Mutating an antibody Fv against a Chroococcales ATPase

The starting design was an antibody Fv set against an ATPase from Chroococcales, possibly a single domain of that protein.

Target: MNTQELTSYLDELLFSKTGEHLDSLQLSIIRGVLNGKKYADIAKEYNCSAGHAKDEAYKLWQLLSDTLGEDINKSNFCATVQRVVGKNKYLGKIIYT

Starting design: VH: QVQLVQSGAEVKKPGSSVKVSCKASGGSFSRSSFSWVRQAPGQGLEWMGWIYPLSGSINYAQKFQGRVIITADESSNTAYMELNSLKSEDTAVYYCAKITPKKKKKKKKESPGALDIWGQGTMVTVSS VL: DIVLTQTPLSLPVSLGDQASISCRSSQSLGPFFGFDLLHWYLQKPGQSPKLLIYKVSNRFSGVPDRFSGSGSGTDFTLKISRVEAEDLGVYFCSQIAFKAITTFGAGTKLELK

Modelled complex:
Amino acid sequence: MNTQELTSYLDELLFSKTGEHLDSLQLSIIRGVLNGKKYADIAKEYNCSAGHAKDEAYKLWQLLSDTLGEDINKSNFCATVQRVVGKNKYLGKIIYT
Amino acid sequence: QVQLVQSGAEVKKPGSSVKVSCKASGGSFSRSSFSWVRQAPGQGLEWMGWIYPLSGSINYAQKFQGRVIITADESSNTAYMELNSLKSEDTAVYYCAKITPKKKKKKKKESPGALDIWGQGTMVTVSS
Amino acid sequence: DIVLTQTPLSLPVSLGDQASISCRSSQSLGPFFGFDLLHWYLQKPGQSPKLLIYKVSNRFSGVPDRFSGSGSGTDFTLKISRVEAEDLGVYFCSQIAFKAITTFGAGTKLELK
């Protein structure tokens, strides 16, 4: 799955569970991490401080961990999301935890 | 105030297409998601599809898959719905509606996750 | 796809009556997935729909406290404790599922006897 497909899946799943969409910084963090970027680079592209991007990323990992039922951080995000989303797309099923 | 202003009424022939516009003002366009909902005369509400411009996500109701195209133009703060191969059964008022996002400065105020702002509707009449 | 069945389709009342409208979902989405995205809208004659209740039981801004929503699983209810003339119109329930697929009930017309 490409970056756009993964990002859309995560937003749609989050929205269906919470009624909240991923915001612009959260999307920038997800896209950046999927492309191997550091928080500093993500922050520069978004035009915010590296500290702000890091703080929001930690909240985002908690949010996605609750949404996916998996322990998520920056280092495991790419592998975890591709595994979980790939499995569900193939079976047409939604993860339950 | 956030408003959605739609294009004017249209009269169409069967087999033609219609494209309805929905201009957002007074709020963040790309931070909102937009649905198109139609209502035939004397009938209920029928969801057609949805777009979230910020993520690029688009989904259509199965009934309209292949006939409807929903787009967004962030530079003009305008969403569009195009319905092709029109039939007399497509005569309806077409609404755009949005879901207002959570405001960042009010961290504990959540989004309703619901269509909380509606356009005025666009009457589309399909007649031979 | 989810089907929302509203009952009754027509609800004649006198002003001051209590009104109760049912919305039943064809599927239980469970606690993980979208079951709380059940909303109620009011459409007055000649107007666009307006949000009344979101996420089962939350009153939208400006909605009087005589409106209340409840339910879980597949069964949901909108109640009006004392109907006023401004409450007349058509009430729709709506549920949002995965991929933001949205369903509306057929509507309940609240009208004077």
């Amino acid at each position: 799955m490409n970056t756009q497909e993964l990002t859309s899946y995560l937003d749609e799943l989050l929205f269906s569970k919470t009624g909240e969409h991923l915001d612009s910084l959260q999307l920038s963090i997800i896209r950046g991490v999927l492309n191997g970027k550091k928080y500093a680079d993500i922050a520069k592209e978004y035009n915010c401080s590296a500290g702000h991007a890091k703080d929001e990323a930690y909240k985002l990992w908690q949010l996605l961990s609750d949404t996916l039922g998996e322990d998520i951080n920056k280092s495991n995000f790419c592998a975890t999301v591709q595994r979980v989303v790939g499995k569900n797309k193939y079976l047409g099923k939604i993860i339950y935890t | 105030q956030v408003q959605l202003v739609q294009s004017g009424a249209e009269v169409k022939k069967p087999g033609s297409s219609v494209k309805v516009s929905c201009k957002a003002s007074g709020g963040s366009f790309s931070r909102s998601s937009f649905s198109w909902v139609r209502q035939a005369p004397g009938q209920g509400l029928e969801w057609m599809g949805w777009i979230y411009p910020l993520s690029g996500s688009i989904n259509y109701a199965q009934k309209f898959q292949g006939r409807v195209i929903i787009t967004a133009d962030e530079s003009s703060n305008t969403a569009y719905m195009e319905l092709n191969s029109l039939k007399s059964e497509d005569t309806a008022v077409y609404y755009c509606a949005k879901i207002t996002p959570k405001k960042k400065k009010k961290k504990k105020k959540e989004s309703p996750g619901a269509l909380d702002i509606w356009g005025q509707g666009t009457m589309v009449t399909v007649s031979s | 796809d989810i089907v929302l069945t509203q009952t009754p389709l027509s609800l004649p009342v006198s002003l001051g009556d209590q009104a109760s409208i049912s919305c039943r979902s064809s599927q239980s989405l469970g606690p993980f997935f979208g079951f709380d995205l059940l909303h109620w809208y009011l459409q007055k004659p000649g107007q666009s729909p307006k949000l009344l209740i979101y996420k089962v039981s939350n009153r939208f801004s400006g909605v009087p406290d005589r409106f209340s929503g409840s339910g879980s699983g597949t069964d949901f209810t909108l109640k009006i404790s004392r109907v006023e003339a401004e409450d007349l119109g058509v009430y729709f329930c709506s549920q949002i599922a995965f991929k933001a697929i949205t369903t509306f009930g057929a509507g309940t017309k609240l009208e004077l006897k």

Numbering is sequential along each chain, and residues not marked heavy or light belong to the target. The Fv sat over a helix and the following loop, roughly Gln4 to Leu27. Heavy CDR-H1 and CDR-H2 gathered around Glu12 and His21, while CDR-H3 reached Phe15, Glu20 and Asp23. The light chain covered Tyr9 and much of the stretch from Glu12 to Gly19.

All structures and outcomes here were model predictions, with no experimental test. Each candidate was built on the template, the best design so far, and compared with it.

Candidate 1 had phenylalanine in place of heavy Leu115 (CDR-H3) and glycine in place of light Pro31 (CDR-L1). Neither old residue steadily touched the target. Flag on this pair: a predicted affinity gain, making it the template. The new residues also lacked steady contacts, but heavy Trp50 traded Glu12 for Phe15, which light Ala100 released. The benefit was probably indirect, through loop flexibility or internal packing.

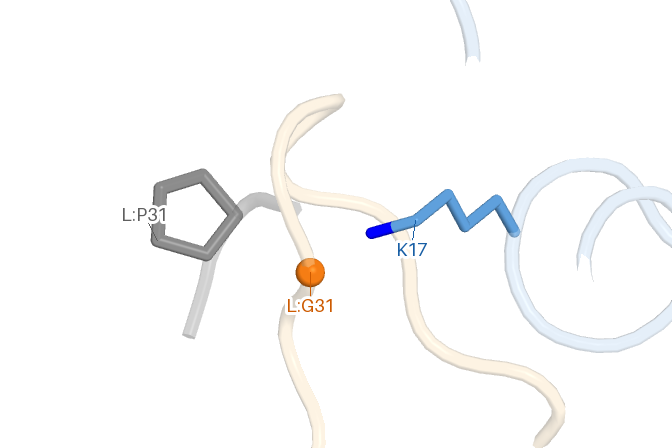
Glycine in place of light Pro31 near Lys17, with the old side chain gray, the new orange and target residues blue. Here and below, any dashes link polar atoms that lie close in one sampled model; the text counts only contacts that most of the models share.

Candidate 2 had glycine in place of heavy Ser33 (CDR-H1) and leucine in place of heavy Tyr52 (CDR-H2). Both old residues packed against His21. The serine also hydrogen-bonded to it, while the tyrosine touched Asp11 and bonded to the Leu22 backbone. With these introduced, we saw far looser predicted binding and no reliable pose. Losing both hydroxyls and the aromatic ring may have left His21 poorly held.

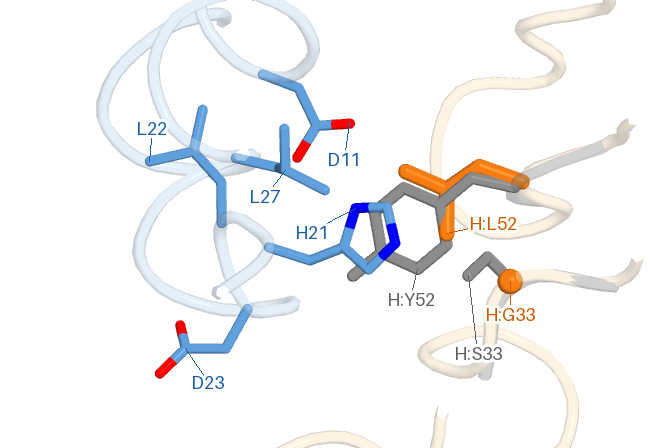
Heavy Gly33 and Leu52, laid onto the template's pose, with Asp11, His21 and Leu22.

Candidate 3 had lysine in place of heavy Tyr52, again the neighbor of Asp11, His21 and Leu22, and methionine in place of light Phe33 (CDR-L1), which lay against Lys17, Asp66 and Thr67. Note: this pair was expected to weaken the complex greatly. The Fv could not be placed with confidence. Flexible side chains had replaced flat rings, and either loss could have been responsible.

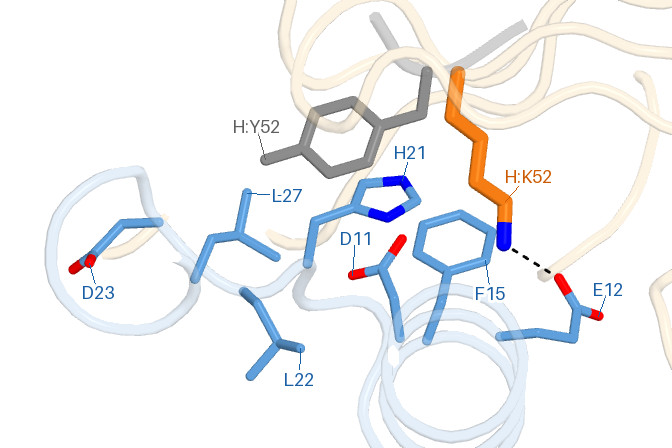
Lysine in place of heavy Tyr52, with Asp11, His21 and Leu22.

Candidate 4 had leucine in place of heavy Tyr52, glutamine in place of heavy Asn59 (CDR-H2) and serine in place of heavy Gly113 (CDR-H3). The tyrosine sat at His21, the asparagine hydrogen-bonded to Glu12, and the glycine grazed Phe15 and Gly19. Flag on this set: a large predicted affinity loss. No dependable pose emerged, so lost hydrogen bonds and crowding were only possible explanations.

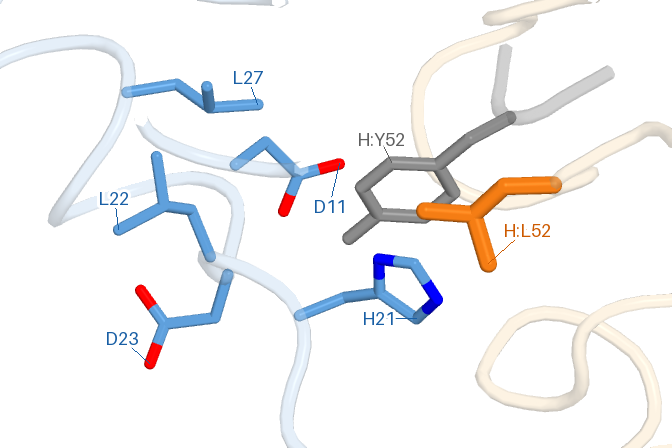
Leucine in place of heavy Tyr52, with Asp11, His21 and Leu22.

Candidate 5 had aspartate in place of heavy Ser33, histidine in place of heavy Asn59 and arginine in place of light Ile101 (CDR-L3). The serine bonded to His21 and the asparagine to Glu12; the isoleucine had no steady contact. Introducing these gave tighter predicted binding and a new template. Heavy Asp33 kept its hold on His21, heavy His59 both bonded to and packed against Glu12, and light Arg101 stayed clear. Light Leu37 gained Lys17 and Thr18, although heavy Tyr52 released Asp11 and Leu22. Pairing histidines with carboxylates plausibly helped, but no mutation could be credited alone.

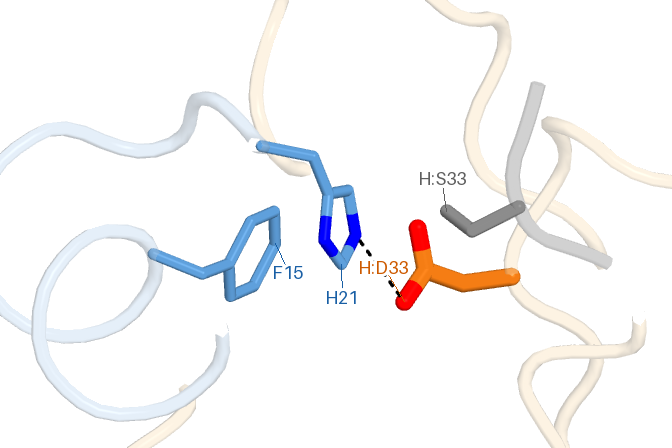
Aspartate in place of heavy Ser33, with Phe15 and His21.

Candidate 6 had asparagine in place of heavy His59, valine in place of light Leu29 and proline in place of light Gly31. The histidine held Glu12, the leucine had no steady contact, and the glycine brushed Lys17. Note: these were expected to weaken the complex severely. The pose became uncertain. Restoring proline and shortening leucine may have reshaped CDR-L1 just as the packing against Glu12 was reduced.

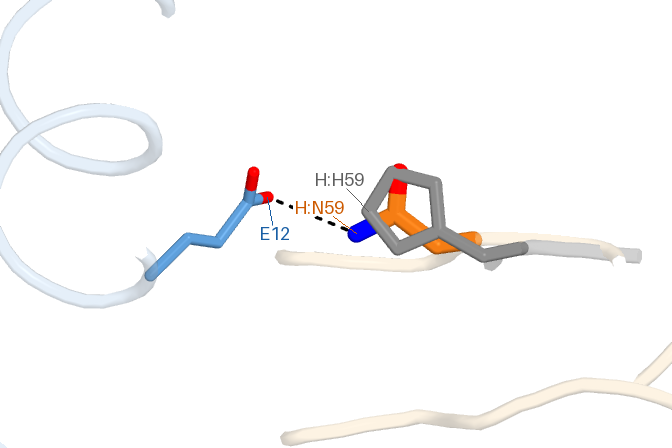
Asparagine in place of heavy His59, with Glu12.

Candidate 7 had threonine in place of light Asp36, a CDR-L1 residue without steady target contact. Flag on this mutation: a predicted affinity gain, and it was carried into the template. The threonine made no steady contact either, but its neighbors rearranged. Light Phe33 gained Lys17 and Thr67, and light Phe35 formed a backbone-to-backbone hydrogen bond with Lys17, while light Phe32 and Leu37 gave up some packing. A neutral, branched residue may have settled the loop into a better shape.

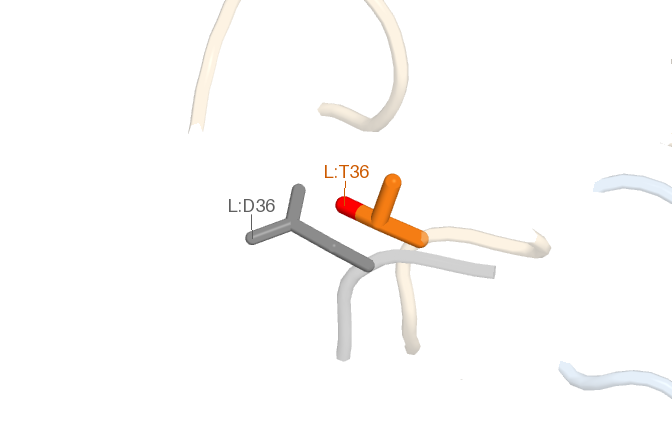
Threonine in place of light Asp36, with no target residue close enough to draw.

Candidate 8 had asparagine in place of heavy His59, valine in place of heavy Gly113 and lysine in place of light Ile96 (CDR-L3). The histidine bonded to Glu12, the glycine skimmed Gly19, and the isoleucine lightly touched Phe15. With these introduced, predicted binding was far looser. The pose shifted, with both valine and lysine packing against Phe15, and the lysine forming a salt bridge with Glu12 and a hydrogen bond with Ser16. Heavy Ser57 and Asn59 lost Glu12, and heavy Trp50 lost Phe15. The new contacts apparently came at the expense of established ones.

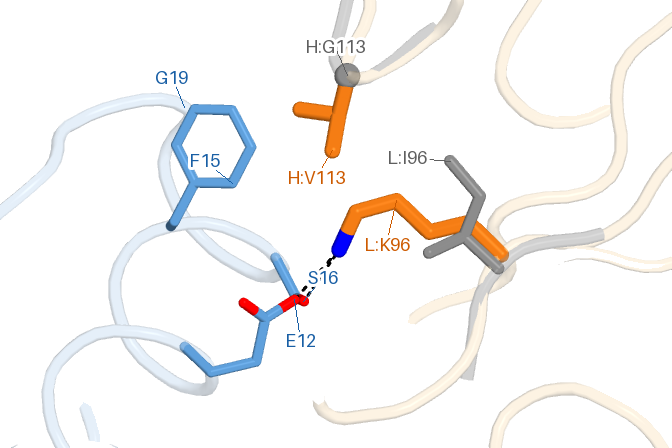
Heavy Val113 and light Lys96 with Glu12, Phe15, Ser16 and Gly19, the template laid onto the new pose.

Candidate 9 had tyrosine in place of heavy Asp33, proline in place of heavy Leu54 (CDR-H2) and alanine in place of heavy Glu110 (CDR-H3). The aspartate held His21, while the others only brushed Leu27 and Glu20, respectively. Note: this set was expected to weaken the complex greatly. No trustworthy placement was found. Tyrosine may have crowded His21, or proline may have distorted CDR-H2.

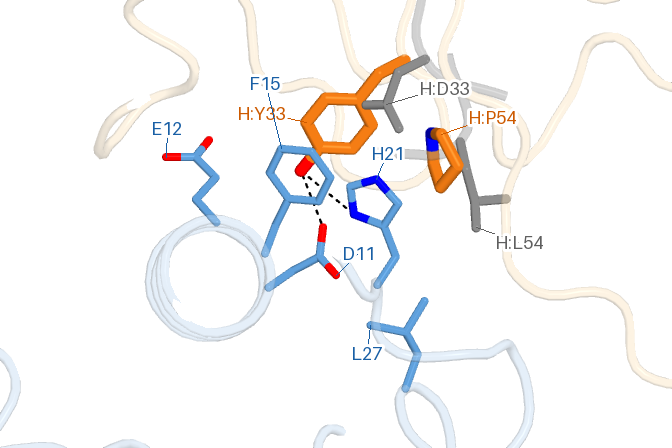
Heavy Tyr33 and Pro54, with Phe15, His21 and Leu27.

Candidate 10 had tyrosine in place of heavy Phe34 (CDR-H1), which had no steady target contact. Flag on this mutation: a predicted affinity loss. The tyrosine also stayed off the target, so contacts did not explain the result. This position usually faces the antibody's core, where a hydroxyl might fit poorly.

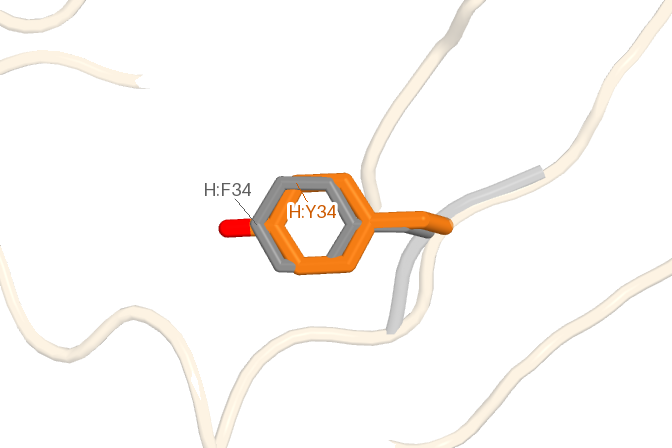
Tyrosine in place of heavy Phe34, with no target residue within drawing range.

Candidate 11 had tyrosine in place of the noncontacting heavy Phe34 and alanine in place of heavy Gly113, which grazed Gly19. Introducing both gave far looser predicted binding. The alanine packed against Phe15 and Gly19, but light Phe35 and Lys55 lost their hydrogen bonds to the Lys17 and Thr18 backbone. Since the tyrosine alone had cost less, the methyl group probably added to the penalty.

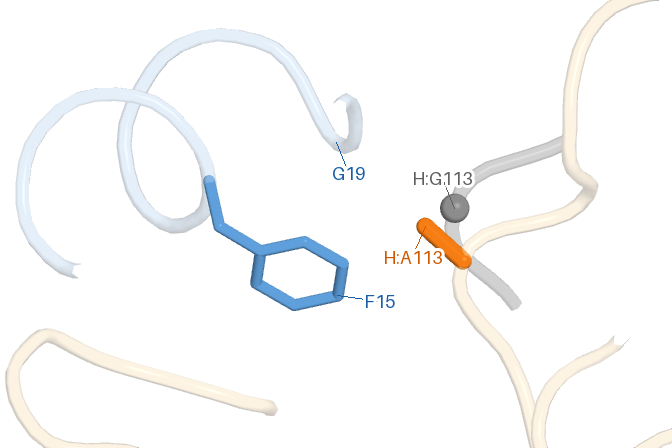
Alanine in place of heavy Gly113, with Phe15 and Gly19.

Candidate 12 had asparagine in place of heavy His59, leucine in place of light Gly31 and isoleucine in place of light Phe33. The histidine bonded to Glu12, the glycine had no steady contact, and the phenylalanine lay across Lys17, Thr18, Asp66 and Thr67. Note: these were expected to weaken the complex sharply. The asparagine only brushed Glu12, and neither new light residue engaged the target. Isoleucine seemingly could not cover the ring's patch, though the other mutations may have contributed.

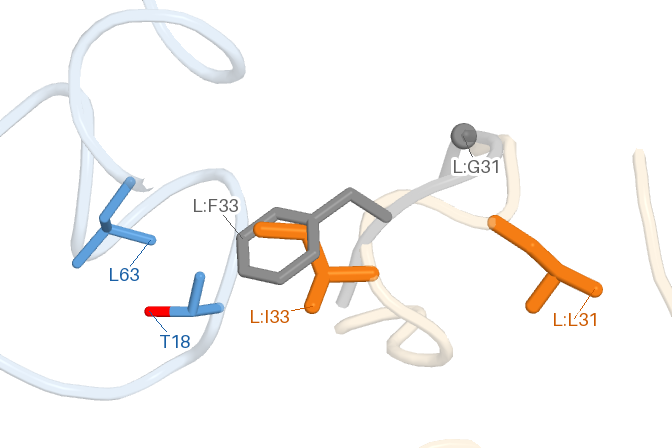
Light Ile33 and Leu31 with Thr18 and Leu63, the template laid onto the new pose.

Candidate 13 had tyrosine in place of heavy Ser55 (CDR-H2), valine in place of light Leu29 and proline in place of light Lys99 (CDR-L3). The serine skimmed Gln4 and Ser8, the lysine skimmed Glu12, and the leucine had no steady contact. Flag on this set: a predicted affinity loss. The tyrosine packed against Asp11 and Leu27, while valine and proline added no contact. Light Phe33 lost Thr18 and light Phe35 lost its Lys17 bond, suggesting that disturbance of CDR-L1 outweighed the new packing.

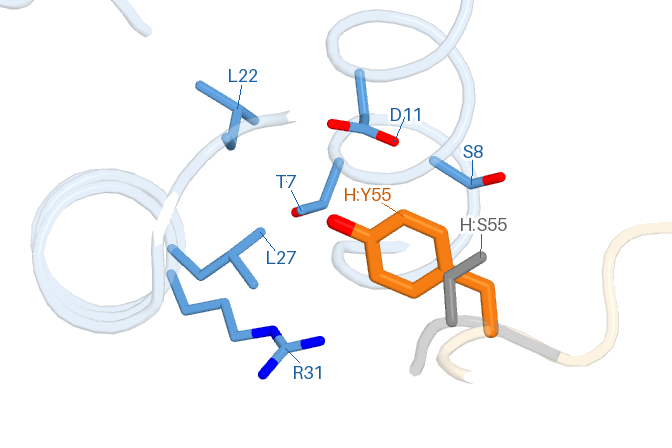
Tyrosine in place of heavy Ser55, with Ser8, Asp11 and Leu27.

Candidate 14 had serine in place of light Ile96, which lightly touched Phe15. With it introduced, predicted binding was far looser. The serine grazed Phe15 and Ser16, and the pose shifted. Heavy Tyr52 regained Asp11 and Leu22, but heavy Ser57 lost Glu12 and light Phe35 lost its Lys17 bond. Isoleucine may have been a hydrophobic spacer that set the Fv's position.

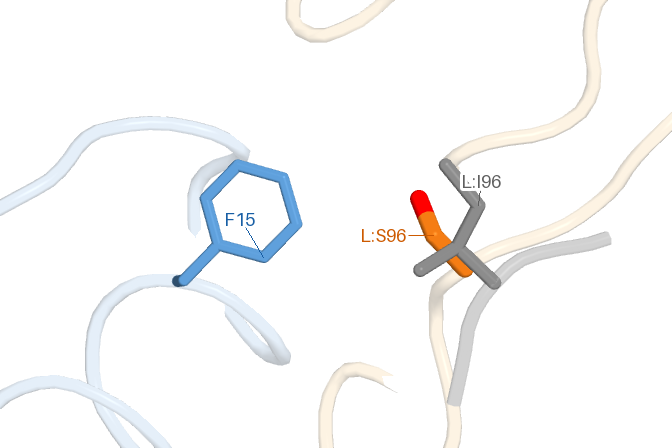
Serine in place of light Ile96, with Phe15.

Candidate 15 had only alanine in place of heavy Gly113, beside Gly19. Note: this mutation was expected to weaken the complex. The methyl group again packed against Phe15 and Gly19, and the light chain again lost its bonds to the Lys17 and Thr18 backbone. Even this small side chain appeared to prevent close approach to the target loop.

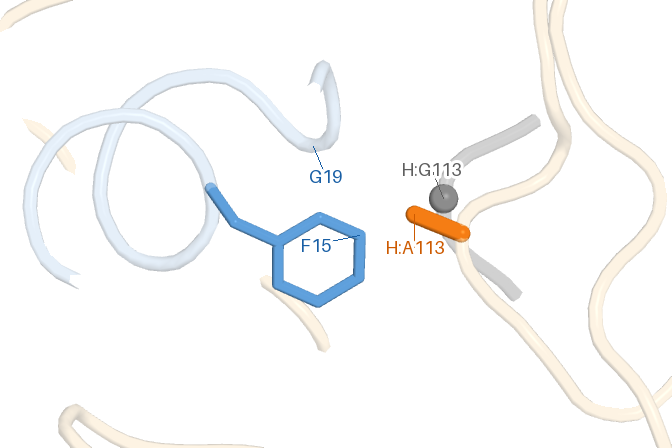
Heavy Ala113 in place of glycine, with Phe15 and Gly19.

Candidate 16 had arginine in place of heavy Tyr52, arginine in place of heavy Lys109 (CDR-H3) and glutamine in place of heavy Gly113. The tyrosine packed against His21, the lysine had no steady contact, and the glycine grazed Gly19. Flag on this set: a predicted affinity loss. In a shifted pose, heavy Arg52 formed a salt bridge with Asp11 and bonded to His21 and the Leu22 backbone. The glutamine bonded to the Phe15 and Ser16 backbone, while heavy Arg109 stayed clear. These gains apparently did not repay the packing lost by heavy Trp50 on Phe15 and light Phe33 on Thr18 and Asp66.

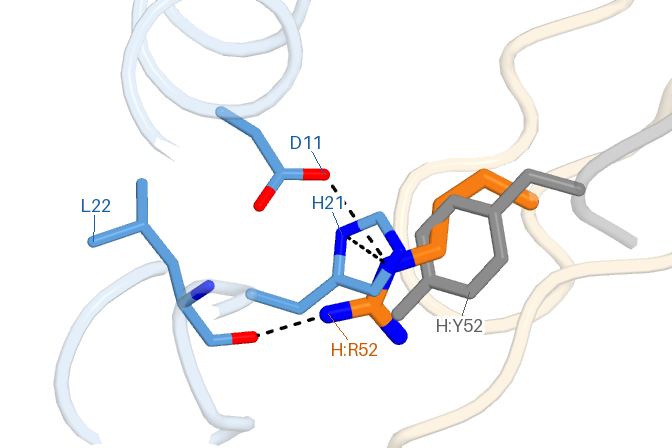
Arginine in place of heavy Tyr52, with Asp11, His21 and Leu22.

Candidate 17 had phenylalanine in place of light Ile96, at the edge of Phe15. Introducing it gave far looser predicted binding. The ring packed against Phe15 and Ser16, so the contacts alone did not explain the loss. Taken with the serine and lysine candidates, this suggested a space suited to isoleucine's size and shape.

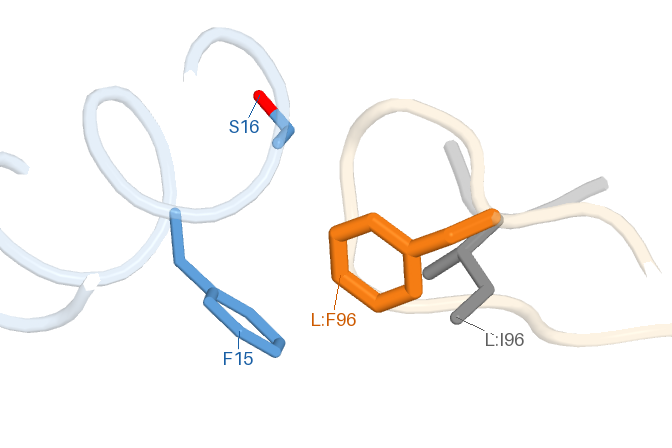
Phenylalanine in place of light Ile96, with Phe15 and Ser16.

The best design was candidate 7, predicted to bind far better than the start, with a confidently modelled interface. It carried heavy Asp33, His59 and Phe115, and light Gly31, Thr36 and Arg101.

Final design: VH: QVQLVQSGAEVKKPGSSVKVSCKASGGSFSRSDFSWVRQAPGQGLEWMGWIYPLSGSIHYAQKFQGRVIITADESSNTAYMELNSLKSEDTAVYYCAKITPKKKKKKKKESPGAFDIWGQGTMVTVSS VL: DIVLTQTPLSLPVSLGDQASISCRSSQSLGGFFGFTLLHWYLQKPGQSPKLLIYKVSNRFSGVPDRFSGSGSGTDFTLKISRVEAEDLGVYFCSQIAFKARTTFGAGTKLELK

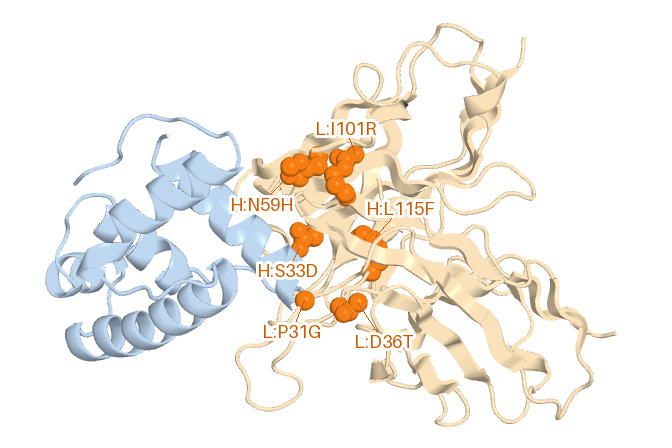
The final complex, with the target pale blue, the binder pale orange and side chains differing from the start as orange spheres.

For this target, the predictions favored polar partners for the exposed side chains: heavy Asp33 at His21, backed by the ring of heavy Tyr52; heavy Ser57 and His59 at Glu12; and heavy Lys102 at Glu20, supported by the heavy Ser111 backbone. They favored hydrophobic cover elsewhere, with heavy Trp50 and light Leu37 on Phe15, light Phe98 along the helix from Tyr9 to Ser16, and light Phe33 bridging Lys17 and Thr18 to Asp66 and Thr67. The better models also kept the hydrogen bonds from light Phe35 and Lys55 to the Lys17 and Thr18 backbone, with neutral light Thr36 nearby.

The predictions argued against adding a side chain at heavy Gly113, replacing light Ile96 with serine or phenylalanine, or adding a hydroxyl to heavy Phe34. Replacements of heavy Tyr52, heavy His59 and light Phe33 also fared poorly, though always alongside other mutations. New contacts were generally not worth gaining when they displaced the existing fit.